The target is a phage tail assembly chaperone from Rhizobium.

Target sequence: MPEEAEPQGWDGYLWRAWNALKFDRNYPGMGGETPISYTAYARYADDHGIRGEEFEFFLKMMQAIDDEWLSWRAEQRRREEEASKNRRNA

Starting nanobody, numbered sequentially: QVQLQESGGGLVQAGGSLRLSCAASAADVLVAVMGWYRQAPGKERAAAAAAVGDLTYTAADSVKGRFTISRDNAKNTVYLQMNSLKPEDTAVYYCAAWVIGRGTADYWGQGTQVTVSS

All structures and binding effects described here were predicted, not measured.

## Candidate 1: L30M+Y57L

Binder L30 in CDR1 lay against target E68, W69 and W72, and Y57 in CDR2 against target W10 and F57. The predicted call on L30M+Y57L was worse than the starting baseline. No reliable pose emerged, leaving the cause unclear.

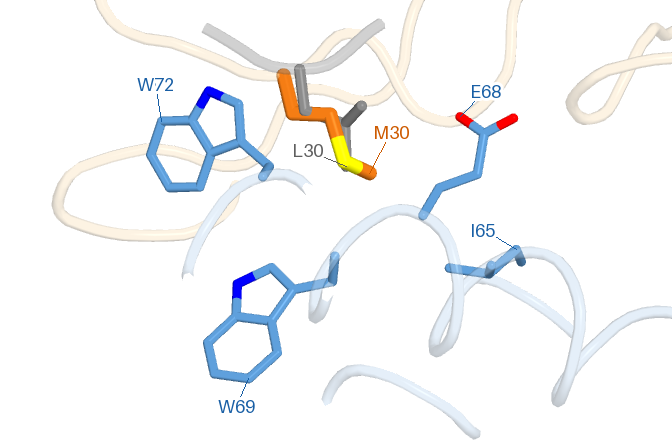
L30M beside target I65, E68, W69 and W72, with the old side chain gray, the new one orange and target residues blue. These views use one predicted model apiece and draw its polar contacts as dashes; only those that persist from model to model count as bonds in the text.

## Candidate 2: V29L+L55P

V29 in CDR1 grazed target W72, while L55 in CDR2 rested on target K60 and M61. The thing to know about V29L+L55P is that it weakened the predicted interaction. The binder could not be placed confidently; proline may have distorted CDR2, though neither edit was tested alone.

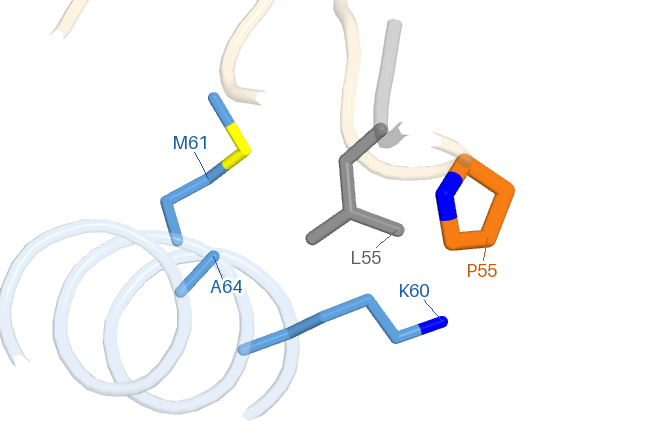
L55P overlaid on the baseline pose, with target K60, M61 and A64.

## Candidate 3: D28N+G101Y

D28 in CDR1 brushed target W72 and R79, and G101 in CDR3 also skimmed W72. Predicted binding for D28N+G101Y seemed lower than the baseline's. The pose shifted, bringing binder A47 onto target W10. N28 kept only the light W72 contact and Y101 found no steady partner, so the ring may have added bulk without useful packing.

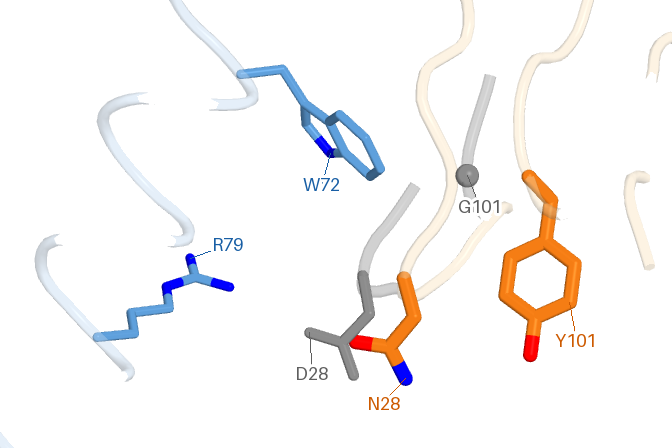
D28N+G101Y near target W72 and R79.

## Candidate 4: L30V+Y57F

These edits shortened binder L30, which met target E68, W69 and W72, and removed the hydroxyl from binder Y57, beside target W10 and F57. The outcome was a predicted loss of binding. The pose was uncertain, but valine may have lacked leucine's reach.

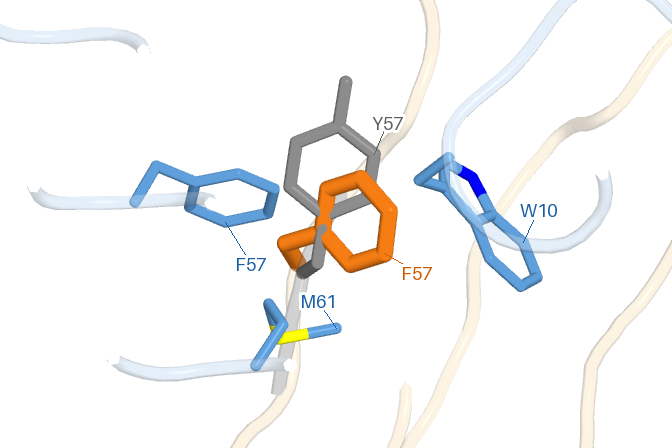
Binder Y57F beside target W10, F57 and M61.

## Candidate 5: Y57L+A105S

Binder Y57 leaned on target W10 and F57, and A105 in CDR3 lightly touched target W15. The Y57L+A105S variant brought no predicted gain or loss. L57 met target F57 and M61, and S105 still grazed W15. One hydrophobic contact apparently replaced another, suggesting that the binder's ring was dispensable.

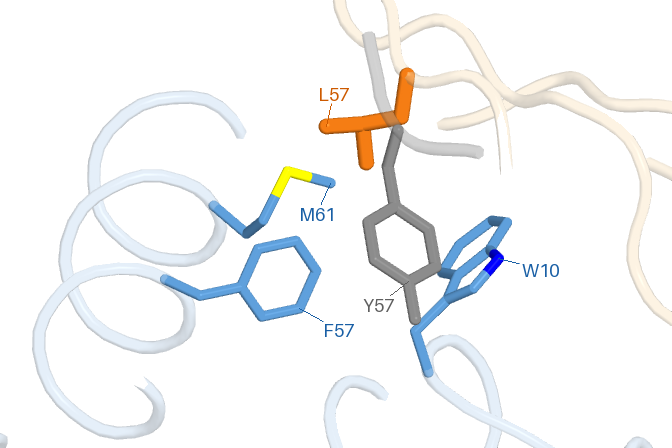
Y57L beside target W10, F57 and M61.

## Candidate 6: L30E+G35P+L55I+G101I

Binder L30 contacted target E68, W69 and W72, and L55 target K60 and M61; G35 in CDR1 and G101 skimmed target W10 and W72, respectively. The computed call was far worse, with no dependable pose. A carboxylate beside target E68 and a backbone-constraining proline were plausible causes, but their effects could not be separated.

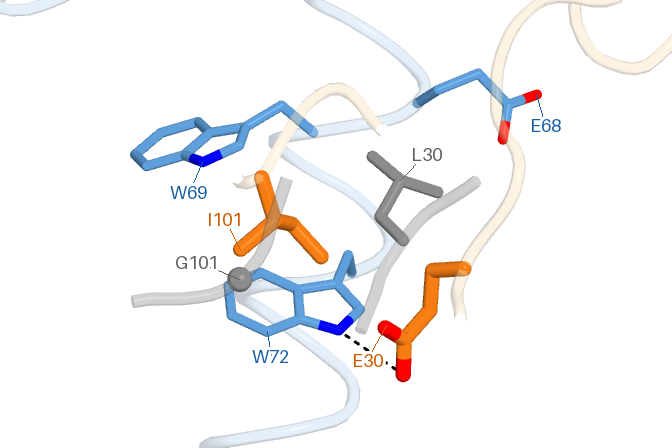
L30E+G101I near target E68, W69 and W72.

## Candidate 7: G35R+V52P

Binder G35 barely reached target W10, while V52 in CDR2 sat on target A64 and I65. The main point about G35R+V52P is that it left predicted binding about unchanged. In a shifted pose, R35 formed a salt bridge with target D11, and P52 met M61 and I65. The cost of rearranging may have offset the new charge pair.

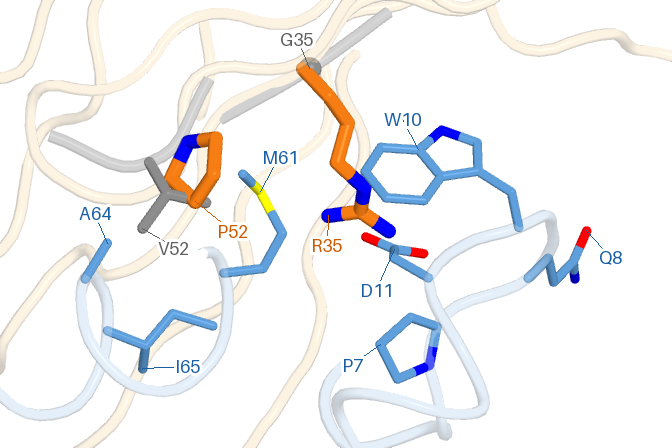
G35R+V52P among target P7, Q8, W10, D11, M61, A64 and I65.

## Candidate 8: A50S

A50 in CDR2 sat against target W10. Modelled binding for A50S seemed level with the baseline. Serine kept that contact, probably because it is also small, although binder L55 lost target M61.

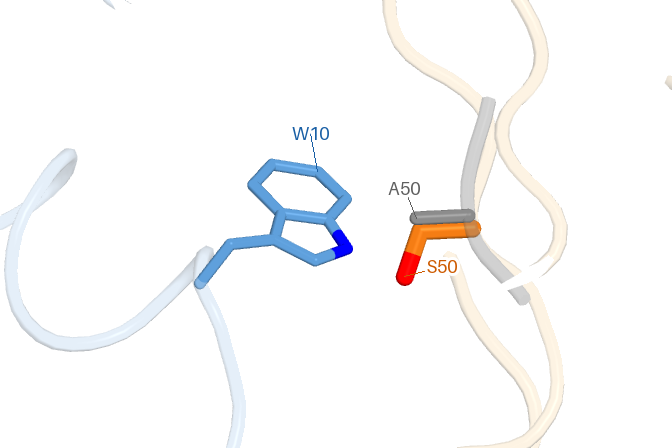
A50S against target W10.

## Candidate 9: L30M

This edit changed only the binder leucine lying on target E68, W69 and W72. The outcome of L30M was a loss of predicted binding, without a trustworthy pose. Methionine is hydrophobic but longer and more flexible, suggesting that shape mattered. This edit could also have accounted for candidate 1.

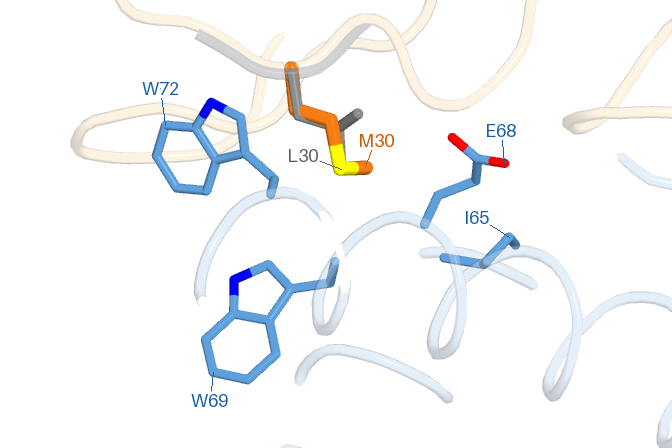
L30M near target I65, E68, W69 and W72.

## Candidate 10: L30I

Isoleucine kept the size of binder L30 but moved its branch point, beside target E68, W69 and W72. The L30I variant was one to drop, predicted to bind worse. Its placement was uncertain; branching next to the backbone may have fitted the tryptophans poorly.

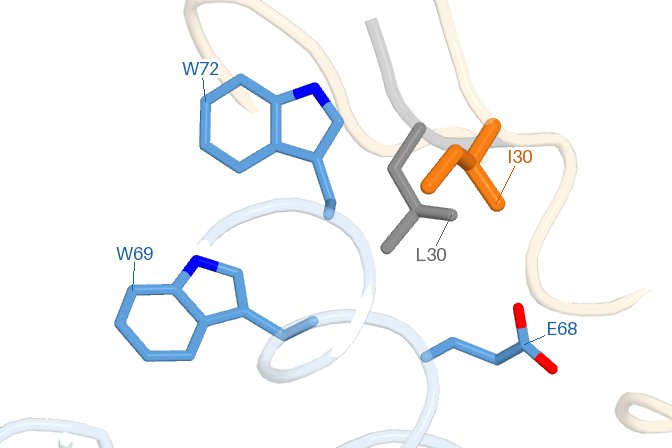
L30I near target E68, W69 and W72.

## Candidate 11: L30V+I100L

Binder L30 touched target E68, W69 and W72, while I100 in CDR3 spanned target W18 and W69. The predicted call on L30V+I100L was worse. No clear pose resulted. Every candidate replacing L30 had fared worse, so I100L could not be judged separately.

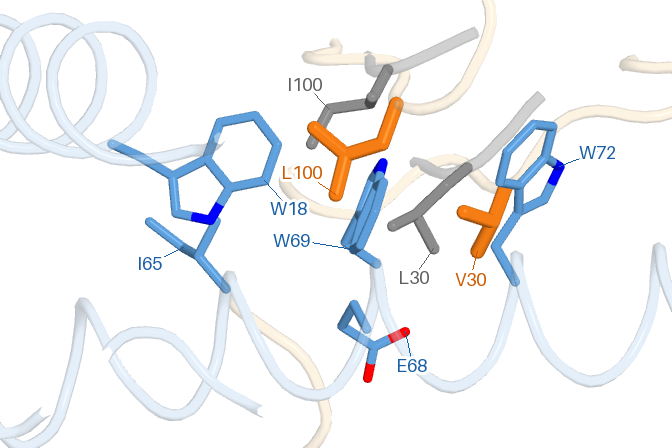
L30V+I100L among target W18, I65, E68, W69 and W72.

## Candidate 12: V29F+G53H+Y57P+G101P

Binder V29 and G101 brushed target W72, G53 in CDR2 grazed target E68, and Y57 lay on target W10 and F57. What mattered about this set was that it greatly weakened the predicted interaction. Contacts could not be assigned reliably. Adding prolines and removing flexible glycines may have reshaped the loops.

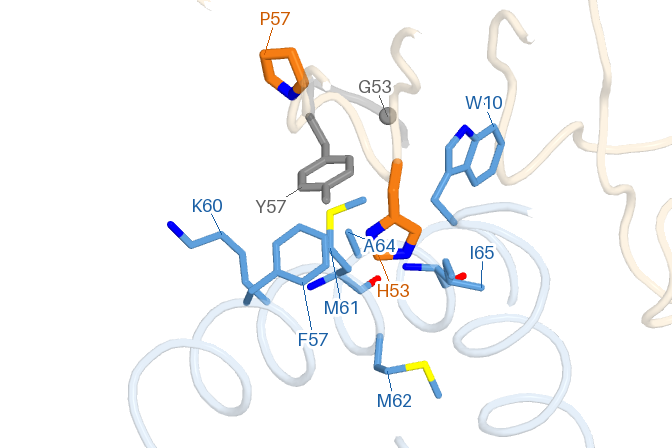
G53H+Y57P overlaid on the baseline pose, with target W10, F57, K60, M61, M62, A64 and I65.

## Candidate 13: Y57Q+G101N

Polar amides replaced binder Y57, against target W10 and F57, and G101, at the edge of target W72. Predicted binding for Y57Q+G101N seemed lower than the baseline's. The pose was unresolved. Glutamine may have suited the aromatic patch less than leucine had, or position 101 may have needed glycine.

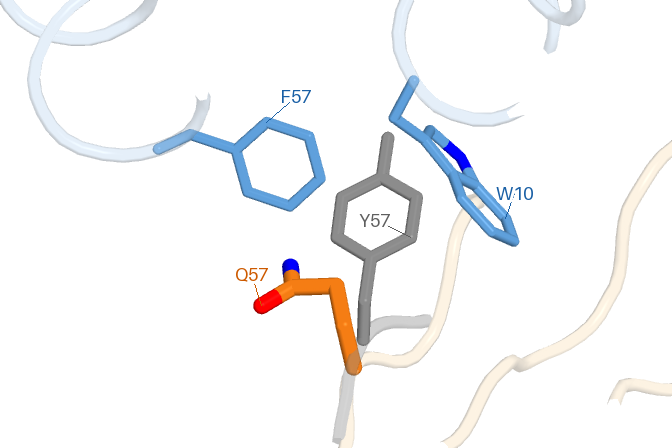
Y57Q beside target W10 and F57.

## Candidate 14: W98M

W98 in CDR3 pressed against target L14, W15 and I65. The outcome of W98M was a large gain in predicted binding, and it became the baseline.

M98 kept those partners. Binder framework residue Y37 gained a hydrogen bond to the target W10 backbone, while binder T104 gained a backbone hydrogen bond to target W15 and packing against W18. The slimmer, flexible methionine probably filled the same hydrophobic site while letting its neighbours settle closer.

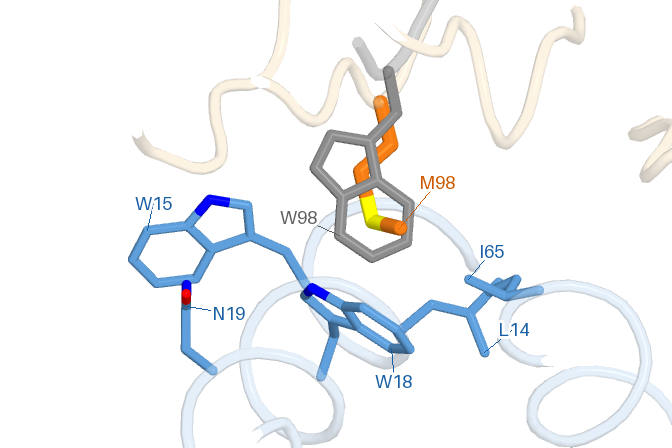
W98M among target L14, W15, W18, N19 and I65.

## Candidate 15: V31I+T56P+Y57L+T104D

In the W98M baseline, V31 in CDR1 and T56 in CDR2 had no steady target contact. Binder Y57 lay on target P2 and F57, and T104 met target W15 and W18, with a backbone hydrogen bond to W15. The variant was a keeper, predicted to bind better, and all four edits entered the baseline.

D104 stayed against target W15 and formed a salt bridge with K22. I31 grazed target E68, L57 met target M1, and P56 had no steady partner. Target W15 gained packing from binder I100 and a hydrogen bond from binder D106, while binder V52, M98 and I100 lost target A64, I65 and W69, respectively. The charge pair was a plausible source of the gain, but no edit was isolated.

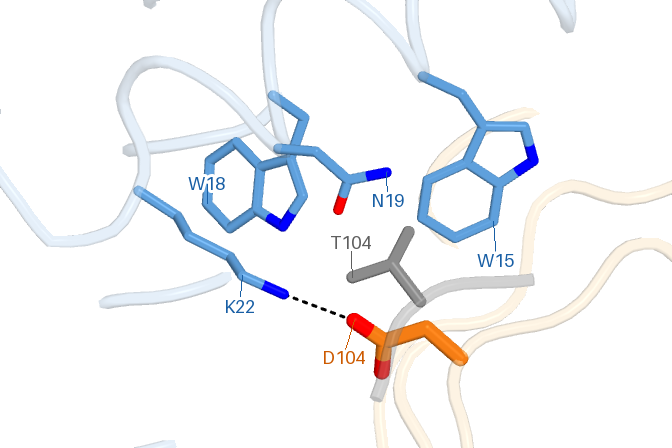
T104D near target W15, W18, N19 and K22.

## Candidate 16: A32I+D106S

A32 in CDR1 barely reached target I65 and E68. D106 in CDR3 touched target D11 and W15 and hydrogen-bonded to W15, holding its negative charge close to that of D11. The predicted call on A32I+D106S was better, and both edits joined the baseline.

I32 packed against target I65, and S106 hydrogen-bonded to both D11 and W15. Binder W36 gained a backbone hydrogen bond to target W10, and I100 regained target W69. Relief of charge repulsion and fuller hydrophobic packing could each have contributed.

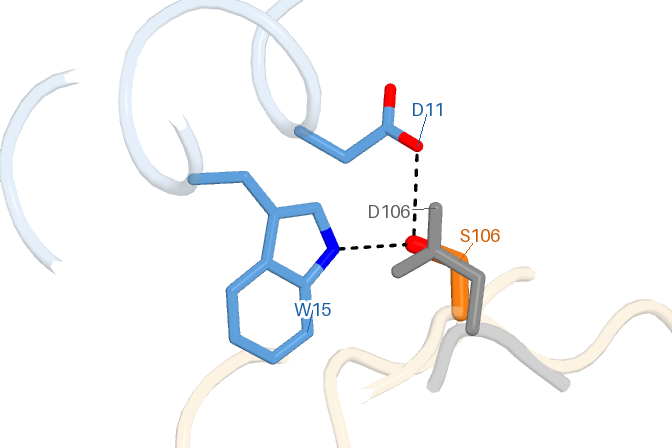
D106S beside target D11 and W15.

## Candidate 17: D28E+G35S+L55D+S106R

Binder D28 and G35 skimmed target W72 and W10, respectively; L55 rested on target K60 and M61, and S106 hydrogen-bonded to target D11 and W15. The thing to know about these edits is that together they sharply weakened the predicted interaction, so the baseline stood.

E28 still grazed target W72 and S35 gained a hydrogen bond to target D11. However, D55 only brushed target K60, M61 and A64, and R106 only brushed target D11, G12 and W15. Target W10 lost packing from binder V33 and hydrogen bonds from W36 and Y37. Neither new charge formed a salt bridge despite an opposite charge nearby, and the lost fit probably outweighed the added bond.

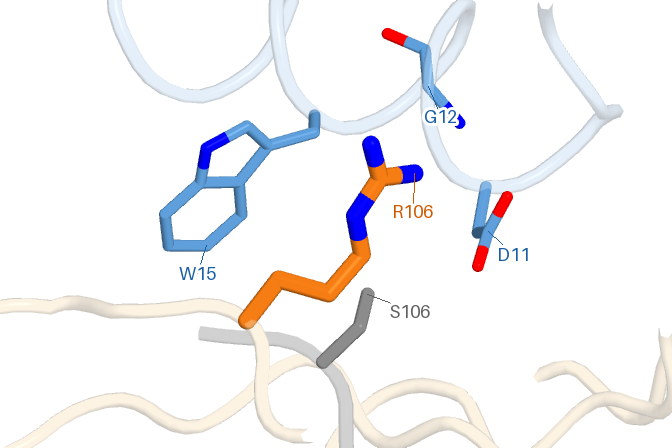
S106R near target D11, G12 and W15.

## The resulting design and the target's preferences

Candidate 16 was the best overall, carrying V31I+A32I+T56P+Y57L+W98M+T104D+D106S. It was predicted to bind far better than the start, with a confidently modelled interface.

Final sequence: QVQLQESGGGLVQAGGSLRLSCAASAADVLIIVMGWYRQAPGKERAAAAAAVGDLPLTAADSVKGRFTISRDNAKNTVYLQMNSLKPEDTAVYYCAAMVIGRGDASYWGQGTQVTVSS

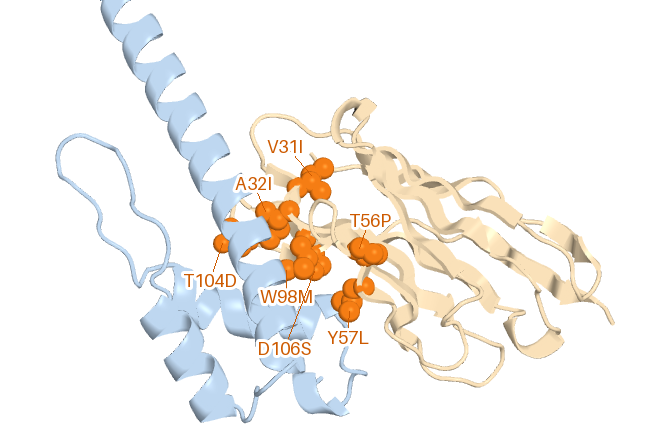
The final complex, with the target pale blue, the binder pale orange and side chains that differ from the start as orange spheres.

The predictions favored aliphatic side chains against the target's tryptophan-rich helices. Binder L30 covered target E68, W69 and W72, and I100 spanned target W15, W18, W69 and W72. Binder I32, V33 and V52 gathered on target I65, with L55 on target K60 and M61. The clearest single preference was methionine over tryptophan at binder position 98, against target L14 and W15.

Target W10 appeared to be an anchor, surrounded by binder V33, A50, A96 and M98 and held by backbone-mediated hydrogen bonds with binder W36, Y37 and A49. At the polar edge, the favored design placed an acid at binder 104 opposite target K22 and a small neutral hydroxyl at 106 beside target D11 and W15, though both arrived with other edits.

The predictions argued against replacing binder L30, even conservatively. More tentatively, they disfavored replacing G101, putting aspartate or proline at 55, placing a charge at 106, or loosening the hold on target W10.